Substitutions in an antibody Fv against NrdH-redoxin

The site on NrdH-redoxin from Actinomycetes poses a mixed chemical problem: its largely helical surface interleaves arginines with leucines, so a binder meets positive charge and exposed hydrocarbon side by side. All structures and outcomes here are computed predictions, and no binding has been measured.

Target: MADVPVVFHTPGCPFSTKLRLRMRLARLPHRSVRFRDDEDGAAAVRAHHPQGWELSPTVVVGDRYLFNPSLREVREALAGR

Starting Fv: VH: QVQLQESGPGLVKPSETLSLTCTVSGGSSSDSIWSWIRQPPGKGLEWIGYINYFGNTNYNPSLKSRVTISVDTAKNQFSLNLNSVTAADTAVYYCAREYYEDDDPDSDFEPTVVWGQGTPVTVSS VL: DIVMTQSPLSLPVTPGEPASMSCRSSQSLVFSPGVDLLDWYLQKPGQSPQLLIYLVSNRFSGVSDRFSGSGSGTNFTLKISRVEAEDVGVYYCMQILEYPITFGPGTKVDIK

Folding the sequences together gives this model.
Amino acid sequence: MADVPVVFHTPGCPFSTKLRLRMRLARLPHRSVRFRDDEDGAAAVRAHHPQGWELSPTVVVGDRYLFNPSLREVREALAGR
Amino acid sequence: QVQLQESGPGLVKPSETLSLTCTVSGGSSSDSIWSWIRQPPGKGLEWIGYINYFGNTNYNPSLKSRVTISVDTAKNQFSLNLNSVTAADTAVYYCAREYYEDDDPDSDFEPTVVWGQGTPVTVSS
Amino acid sequence: DIVMTQSPLSLPVTPGEPASMSCRSSQSLVFSPGVDLLDWYLQKPGQSPQLLIYLVSNRFSGVSDRFSGSGSGTNFTLKISRVEAEDVGVYYCMQILEYPITFGPGTKVDIK
């Protein structure tokens, strides 16, 4: 299966809501995962974040962790694969 | 400004394949969502499907087994193939392009949206 | 499939007076709190559809401020504050929350 972006987020976060909406409107296939619903994913995000934060949103593309990225940054990460 | 023009035969025999091309002019199509929509005579709009930036397609389940949408970015064209047509496929066919700004932090999510003028297709013996 | 319905299907209007039409969806169109994925299109006689309102209430560039959209969840309304002759056509609501993307059957606006 092609790697789709995985958007880790905290519900109610305006930054993650905006990014998820952009992805939906752009018809970019992705998964949205709440941090509290995936402890292993949340732990991985904390491990990759320079300050150890569970930052909303964090987008994972393959093995890359993008912290509060723009849609353009997500698309560039996908194209670079 | 971006303009879209559908082209193809206006008359297709039953059981044959309907092939339409949408030509994009006045801009690049490389970051767009390209859709096909149809409208039978005197009726409402029916979404056929789209193809996006990565070549991902999504088709109306009612047509999925018969439809293919593809894009040729070098020619700024995208196409619709609909196999095994019947009289029920008689309609005006529209192509449409959508584009959303990637990086506008103040975005109100306004699309850039353009529709073609539509091309009538009749399926008749 | 999300079924979209519209009322009335035919709306005779008098120029200068307000007009109102509704759109209902078989499921909630809420993407997130305060964001519903519902657009309105106008198809004037002999023309292709044109975007009028996006995301419930935002007027597309160039659309007159006589048009306003409102609603949430499963109920949406389009209003014209003062109808003009160029407003004649069929108004479609469209949901983009789920595939397949679906349209309502249209409200045909005609001058009385």

Antibody residues are marked HC (heavy chain) or LC (light chain), and unmarked residues belong to the target. Numbering is sequential along each chain, not by an antibody scheme. Each design modifies the incumbent, the best sequence so far, and is compared with it.

1. HC Asp102Ser + HC Asp106Phe. In CDR-H3, HC Asp102 lies against Leu71 and Arg72 and forms a salt bridge with Arg75, while HC Asp106 has no lasting contact. The variant's predicted grip on the target is looser than before. No reliable binding arrangement emerges. Serine cannot replace the charge pairing with Arg75, a plausible cost, although the added phenylalanine may also matter.

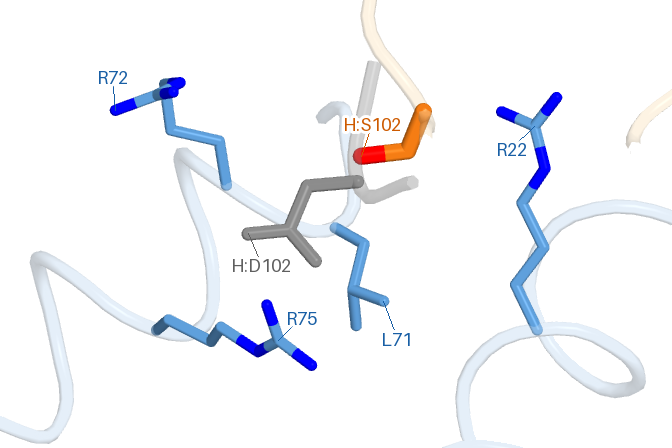
HC Asp102Ser near Arg22, Leu71, Arg72 and Arg75, with the old side chain gray, the new one orange and target residues blue. In every panel, a dashed line is a polar contact in that particular model; only those that persist from model to model count as bonds in the text.

2. HC Asp103Tyr + LC Phe31Asp. HC Asp103 hydrogen-bonds to Ser70 and pairs with Arg72; LC Phe31, in CDR-L1, rests on Arg20, Leu21 and Arg24. Per the model, the pair probably lowers affinity sharply. The Fv cannot be placed with confidence. Removing a salt bridge and putting a carboxylate beside a leucine could each be responsible.

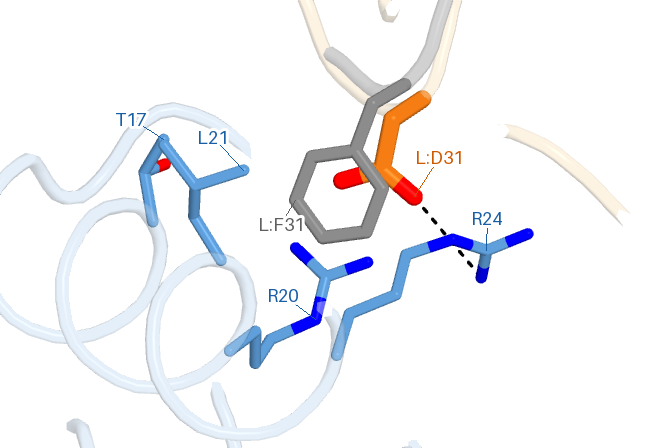
LC Phe31Asp with Thr17, Arg20, Leu21 and Arg24.

3. HC Tyr53His + LC Leu97Phe. HC Tyr53, in CDR-H2, leans on Arg75, and LC Leu97, in CDR-L3, hydrogen-bonds to Arg24 through its backbone. For this design, predicted binding is lower. The backbone bond survives, but the histidine only grazes Arg75. Despite gains elsewhere, HC Phe54 leaves Leu78, HC Asn56 leaves Pro29 and HC Tyr100 leaves Leu25, which suggests that looser heavy-chain packing is the cost.

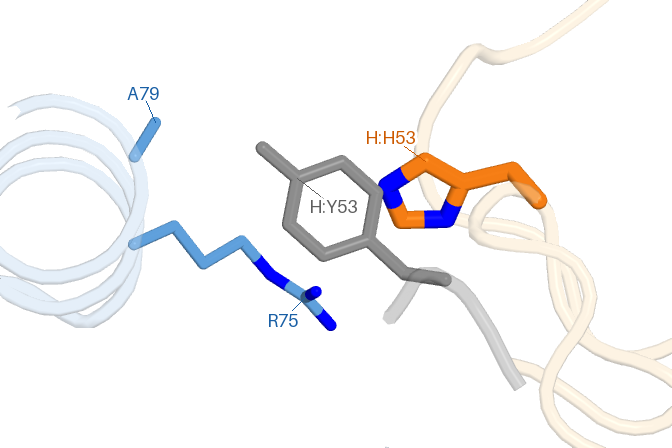
HC Tyr53His with Arg75 and Ala79.

4. HC Asn52Tyr + HC Phe109Glu. HC Asn52 hydrogen-bonds to the backbone of Arg27, and HC Phe109, in CDR-H3, covers Lys18, Leu21, Arg22 and Leu25. Checked in silico, this looks like a major downgrade. The docking is too uncertain to assign contacts. Glutamate might suit the basic residues but would cover the leucines poorly, and tyrosine may be too bulky to reproduce the asparagine's bond.

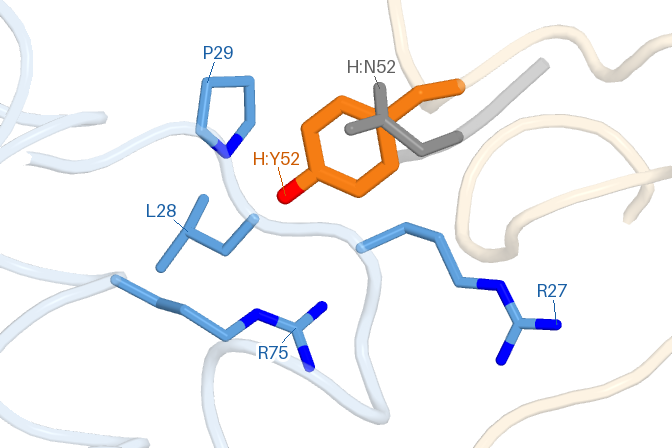
HC Asn52Tyr, laid onto the incumbent's pose, with Arg27, Leu28, Pro29 and Arg75.

5. HC Ile33Gly + HC Tyr100Trp. HC Ile33, in CDR-H1, contacts Ala26 and Arg27, while HC Tyr100 sits on Leu25. Predicted affinity, with the incumbent as reference, decreases steeply. No dependable complex results. Glycine removes a packing side chain and tryptophan demands more room, so either a gap or crowding could disturb this stretch of the interface.

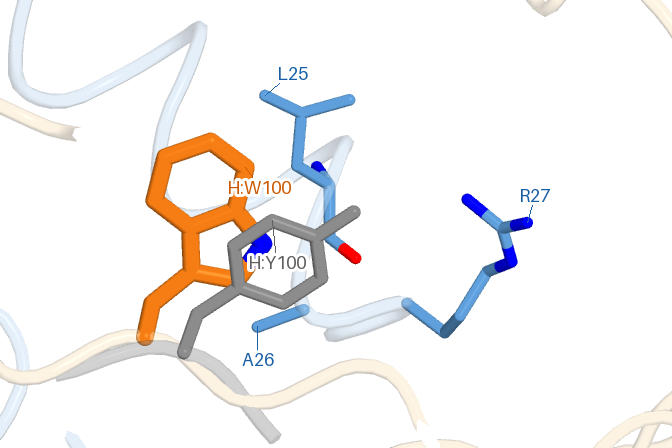
HC Tyr100Trp with Leu25, Ala26 and Arg27.

6. HC Ser107Glu + LC Ser32Gly. The serines only brush Arg22 and Thr17, respectively. The variant's affinity is estimated to be close to the incumbent's. The glutamate bonds to Arg22 through its backbone, with no salt bridge, and the glycine stays marginal. LC Ile96 gains Leu25, but HC Phe109 loses Lys18 and Leu21, and HC Asp103 loses its Ser70 bond. These shifts may cancel.

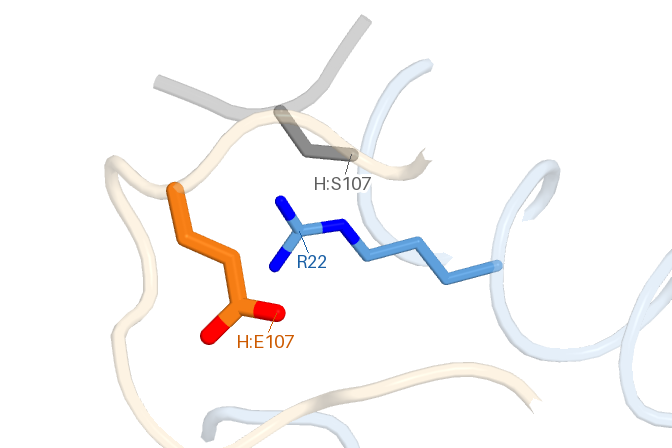
HC Ser107Glu with Arg22.

7. HC Tyr50Lys + LC Ile96Thr. HC Tyr50 lies against Arg27, and the backbone of LC Ile96 hydrogen-bonds to Arg24. The modelled grip is much looser than before. The variant finds no well-defined position on the target. Lysine puts positive charge where an aromatic ring met an arginine, making repulsion a reasonable suspect, though the threonine cannot be cleared.

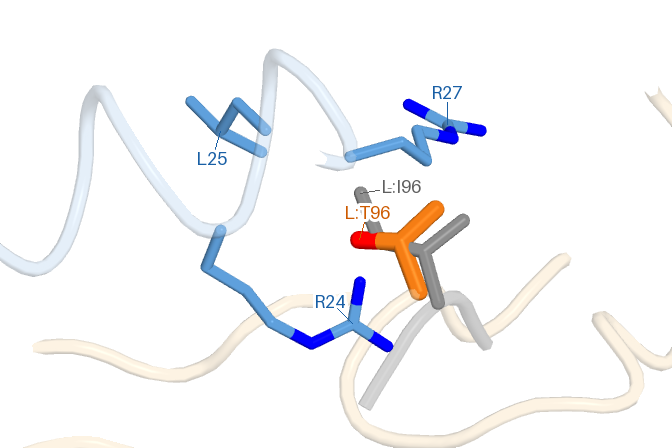
LC Ile96Thr, laid onto the incumbent's pose, with Arg24, Leu25 and Arg27.

8. HC Asp103Trp + LC Leu37Phe. HC Asp103 engages Ser70 and Arg72, whereas LC Leu37 scarcely reaches Leu21 and Arg24. Per the model, these substitutions probably lower affinity greatly. The binding geometry is unresolved. As in design 2, an aromatic ring displaces the carboxylate facing Arg72, which points to a need for that charge, but neither design changes it alone.

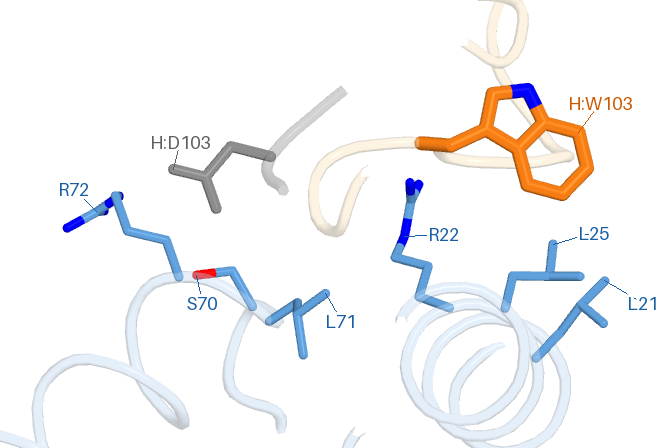
HC Asp103Trp, laid onto the incumbent's pose, with Leu21, Arg22, Leu25, Ser70, Leu71 and Arg72.

9. HC Asp31Trp + LC Leu37Trp. HC Asp31, in CDR-H1, is in faint contact with Arg75, as LC Leu37 is with Leu21 and Arg24. For this pair, computed binding is lower. The HC tryptophan reaches Arg75 and Ala79, and the LC one covers Leu21, Arg24 and Leu25, but LC Tyr99 loses its hydrogen bond to Arg24. The added packing may not repay that loss and the removal of an acid near Arg75.

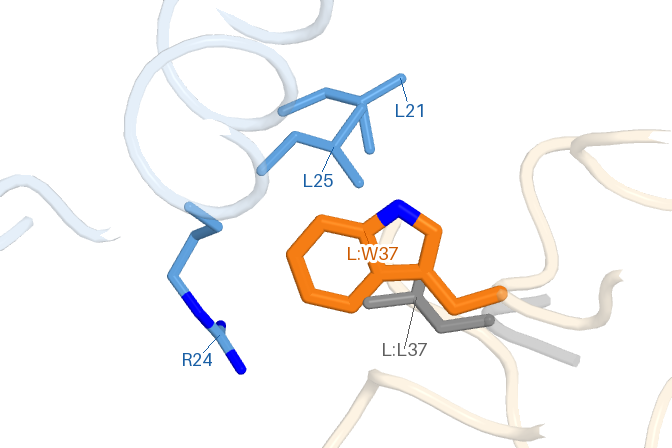
LC Leu37Trp with Leu21, Arg24 and Leu25.

10. HC Ser107Gly + LC Phe31Ile. HC Ser107 skims Arg22, and LC Phe31 spans Arg20, Leu21 and Arg24. Checked in silico, the design looks like a downgrade. Its placement is unreliable. Together with design 2, this suggests that a flat ring suits the arginine-flanked leucine better than an acid or a branched chain, although glycine could also loosen CDR-H3.

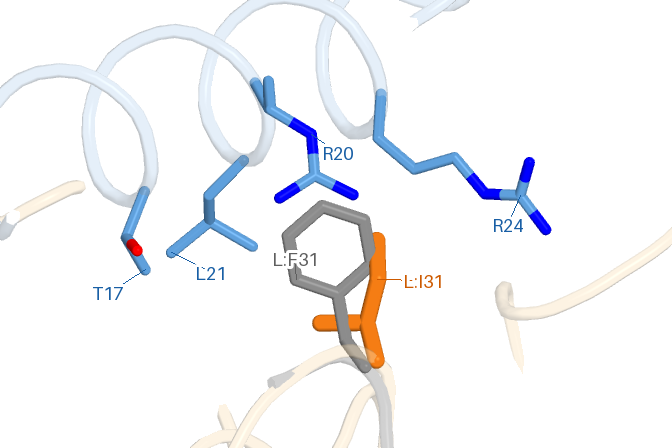
LC Phe31Ile with Thr17, Arg20, Leu21 and Arg24.

11. HC Tyr53Phe + LC Val35Ile. HC Tyr53 rests against Arg75, and LC Val35, in CDR-L1, against Leu21. Predicted affinity increases relative to the incumbent. The isoleucine keeps Leu21, while the phenylalanine has no persistent contact. HC Asp103 trades packing on Arg72 for a hydrogen bond to the Leu71 backbone. An extra methylene may fit Leu21 more snugly, but the effects are not separated. Both substitutions are carried forward in the new incumbent.

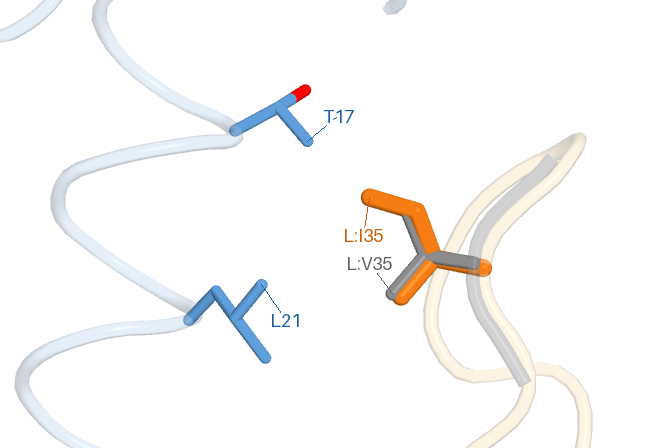
LC Val35Ile with Thr17 and Leu21.

12. HC Phe109Leu + LC Ser32Ala. HC Phe109 covers Lys18, Leu21, Arg22 and Leu25; LC Ser32 just reaches Thr17. Affinity is estimated to be about that of the incumbent, which stays. The leucine holds Leu21, Arg22 and Leu25 but gives up Lys18, which the HC Ser107 backbone picks up. The alanine remains peripheral. Unlike the glutamate of design 4, leucine preserves the hydrophobic cover, which probably explains the tolerance.

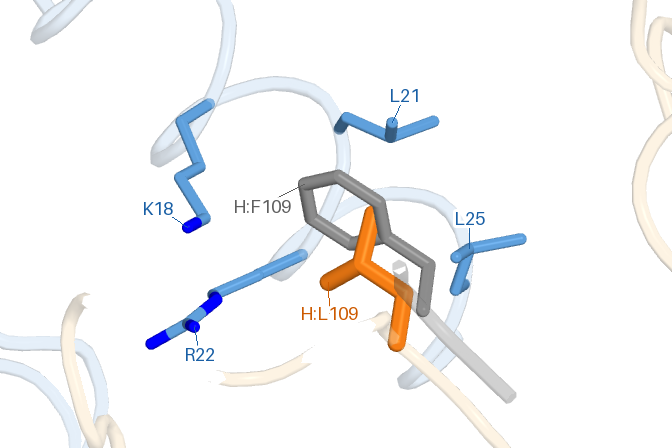
HC Phe109Leu with Lys18, Leu21, Arg22 and Leu25.

13. HC Tyr99His + HC Asp106Asn. Neither CDR-H3 residue touches the target consistently. The variant's predicted grip is tighter than before. The histidine stays clear, and the asparagine only grazes Arg22. HC Asp102, however, gains backbone-to-backbone hydrogen bonds with Leu71 and Arg72 and a salt bridge with Arg72, while HC Asp103 releases Ser70 and the Leu71 backbone. The benefit seems indirect, through a reseated loop. This design becomes the incumbent.

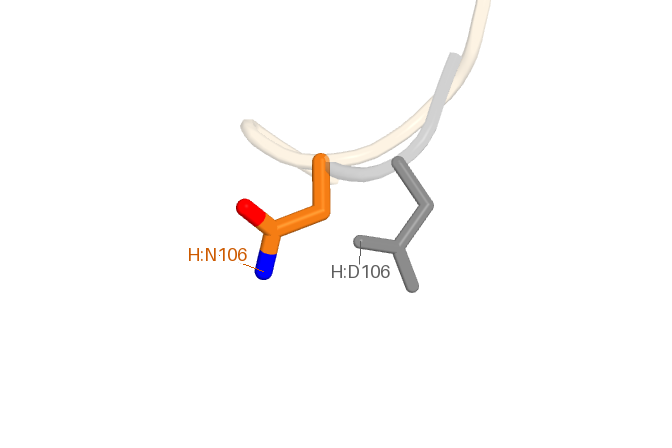
HC Asp106Asn, with no target residue near enough to draw.

14. HC Phe54Leu + HC Phe109Leu. HC Phe54, in CDR-H2, now spans Leu28, Arg75, Leu78 and Ala79, and HC Phe109 retains its patch from Lys18 to Leu25. Per the model, the pair probably lowers affinity. HC Leu54 keeps only Leu78, and HC Leu109 loses Lys18, although HC Phe53 meets Arg75. Since HC Phe109Leu is tolerated in design 12, the smaller side chain at HC 54 is the likelier cause, though the background differs.

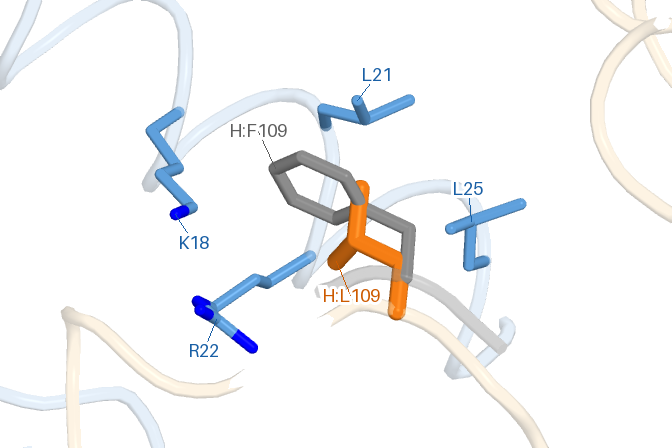
HC Phe109Leu with Lys18, Leu21, Arg22 and Leu25.

15. HC Asp31Phe + LC Leu97Arg. The original residues make backbone hydrogen bonds to Arg75 and Arg24, respectively. For this design, predicted binding is far lower. The arginine keeps its backbone bond, and the phenylalanine contacts Leu71, Arg72 and Arg75. HC Asp102 loses its backbone-to-backbone bonds, though it makes another bond to Arg72, and HC Phe54 leaves Ala79. The ring may unseat CDR-H3, and both substitutions make the Fv more positive against a basic surface.

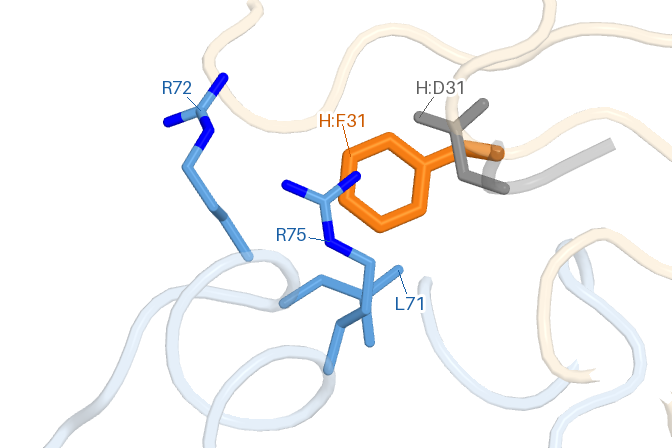
HC Asp31Phe with Leu71, Arg72 and Arg75.

16. HC Phe109Leu + LC Ile96Ser. HC Phe109 lies across Lys18, Leu21, Arg22 and Leu25, and the LC Ile96 backbone bonds to Arg24. Checked in silico, this looks like a step down. Lys18 passes from HC 109 to the HC Ser107 backbone, and the new serine only brushes Arg24. Isoleucine may help position its own backbone for that bond, a reading consistent with design 7.

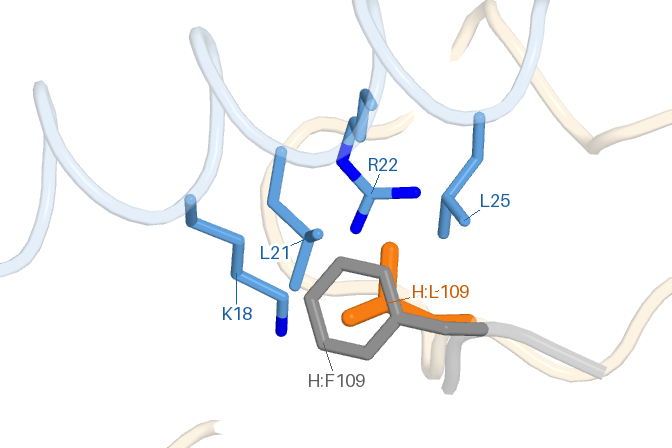
HC Phe109Leu with Lys18, Leu21, Arg22 and Leu25.

17. HC Phe109Leu + LC Leu97Arg. HC Phe109 covers the same patch, and the LC Leu97 backbone bonds to Arg24. Modelled affinity decreases against the incumbent. The backbone bond persists and only the Lys18 contact goes, so contacts explain little. Positive charge near Arg24 is a possible liability shared with design 15, but the leucine may contribute.

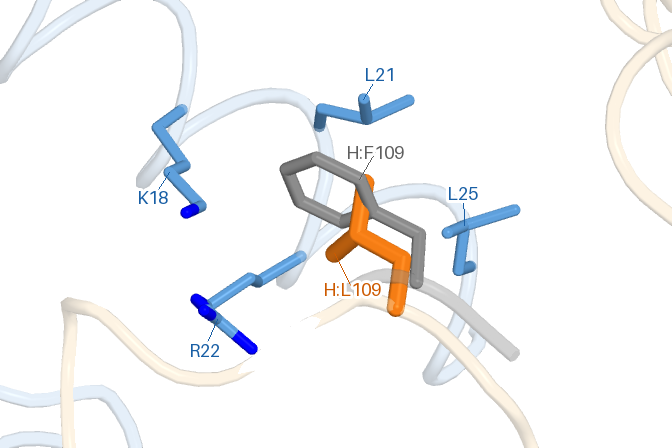
HC Phe109Leu with Lys18, Leu21, Arg22 and Leu25.

18. HC Asp31Phe + HC Asp104Thr. HC Asp31 bonds to Arg75 through its backbone, and HC Asp104 now only skims Arg22. The variant's affinity is estimated to be lower than the incumbent's. The phenylalanine meets Arg75, and the threonine makes no stable contact. HC Tyr100 and HC Asp102 find new bonds, but the latter again loses its backbone-to-backbone bonds with Leu71 and Arg72. That repeat implicates the ring at HC 31, though removing acids may also hurt.

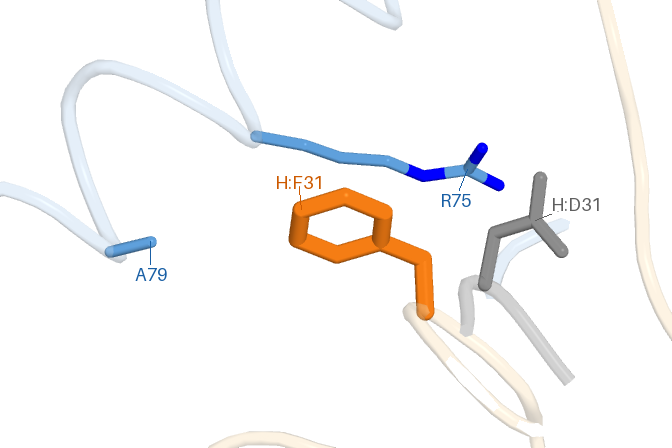
HC Asp31Phe with Arg75 and Ala79.

The best overall is design 13, carrying HC Tyr53Phe + HC Tyr99His + HC Asp106Asn + LC Val35Ile. It is predicted to bind far better than the starting Fv, with moderate confidence in the modelled interface.

Final Fv: VH: QVQLQESGPGLVKPSETLSLTCTVSGGSSSDSIWSWIRQPPGKGLEWIGYINFFGNTNYNPSLKSRVTISVDTAKNQFSLNLNSVTAADTAVYYCAREHYEDDDPNSDFEPTVVWGQGTPVTVSS VL: DIVMTQSPLSLPVTPGEPASMSCRSSQSLVFSPGIDLLDWYLQKPGQSPQLLIYLVSNRFSGVSDRFSGSGSGTNFTLKISRVEAEDVGVYYCMQILEYPITFGPGTKVDIK

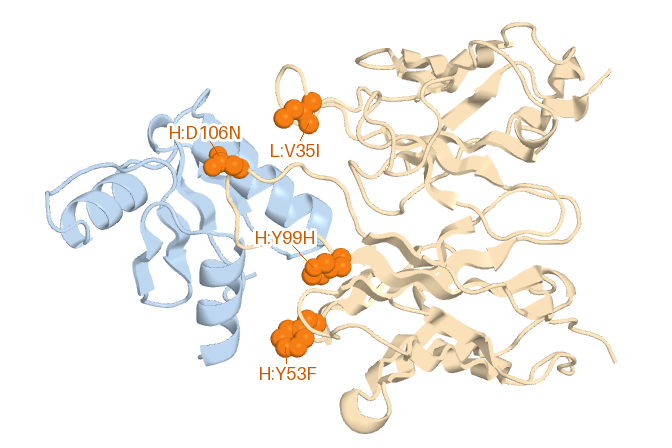
The final complex, with the target pale blue, the Fv pale orange and side chains that differ from the start as orange spheres.

The predictions favor a binder that answers this target's arginines with acids, rings and backbone hydrogen bonds while covering its leucines. Because substitutions come in pairs, individual assignments remain inferences. HC Asp102 and HC Asp103 supply carboxylates to Arg72 and Arg75. Arg27 is held by HC Glu98, HC Tyr50, HC Ile33 and HC Asn52, and Arg24 by LC Tyr99 and the backbones of LC Ile96 and LC Leu97. Hydrophobic cover comes from LC Phe31 and LC Ile35 at Leu21, HC Tyr100 at Leu25, and HC Phe54 at Leu28 and Leu78. HC 109 appears to need a large nonpolar side chain, with phenylalanine the safer choice.

The predicted gains come from modest substitutions around these anchors, including some without direct contact. The predictions argue against added positive charge near Arg24 or Arg27, acids over the leucines, loss of the acids at HC 102 and 103, small polar residues at LC 96, and bulky rings at HC 31 or LC 37, even where those rings add contact.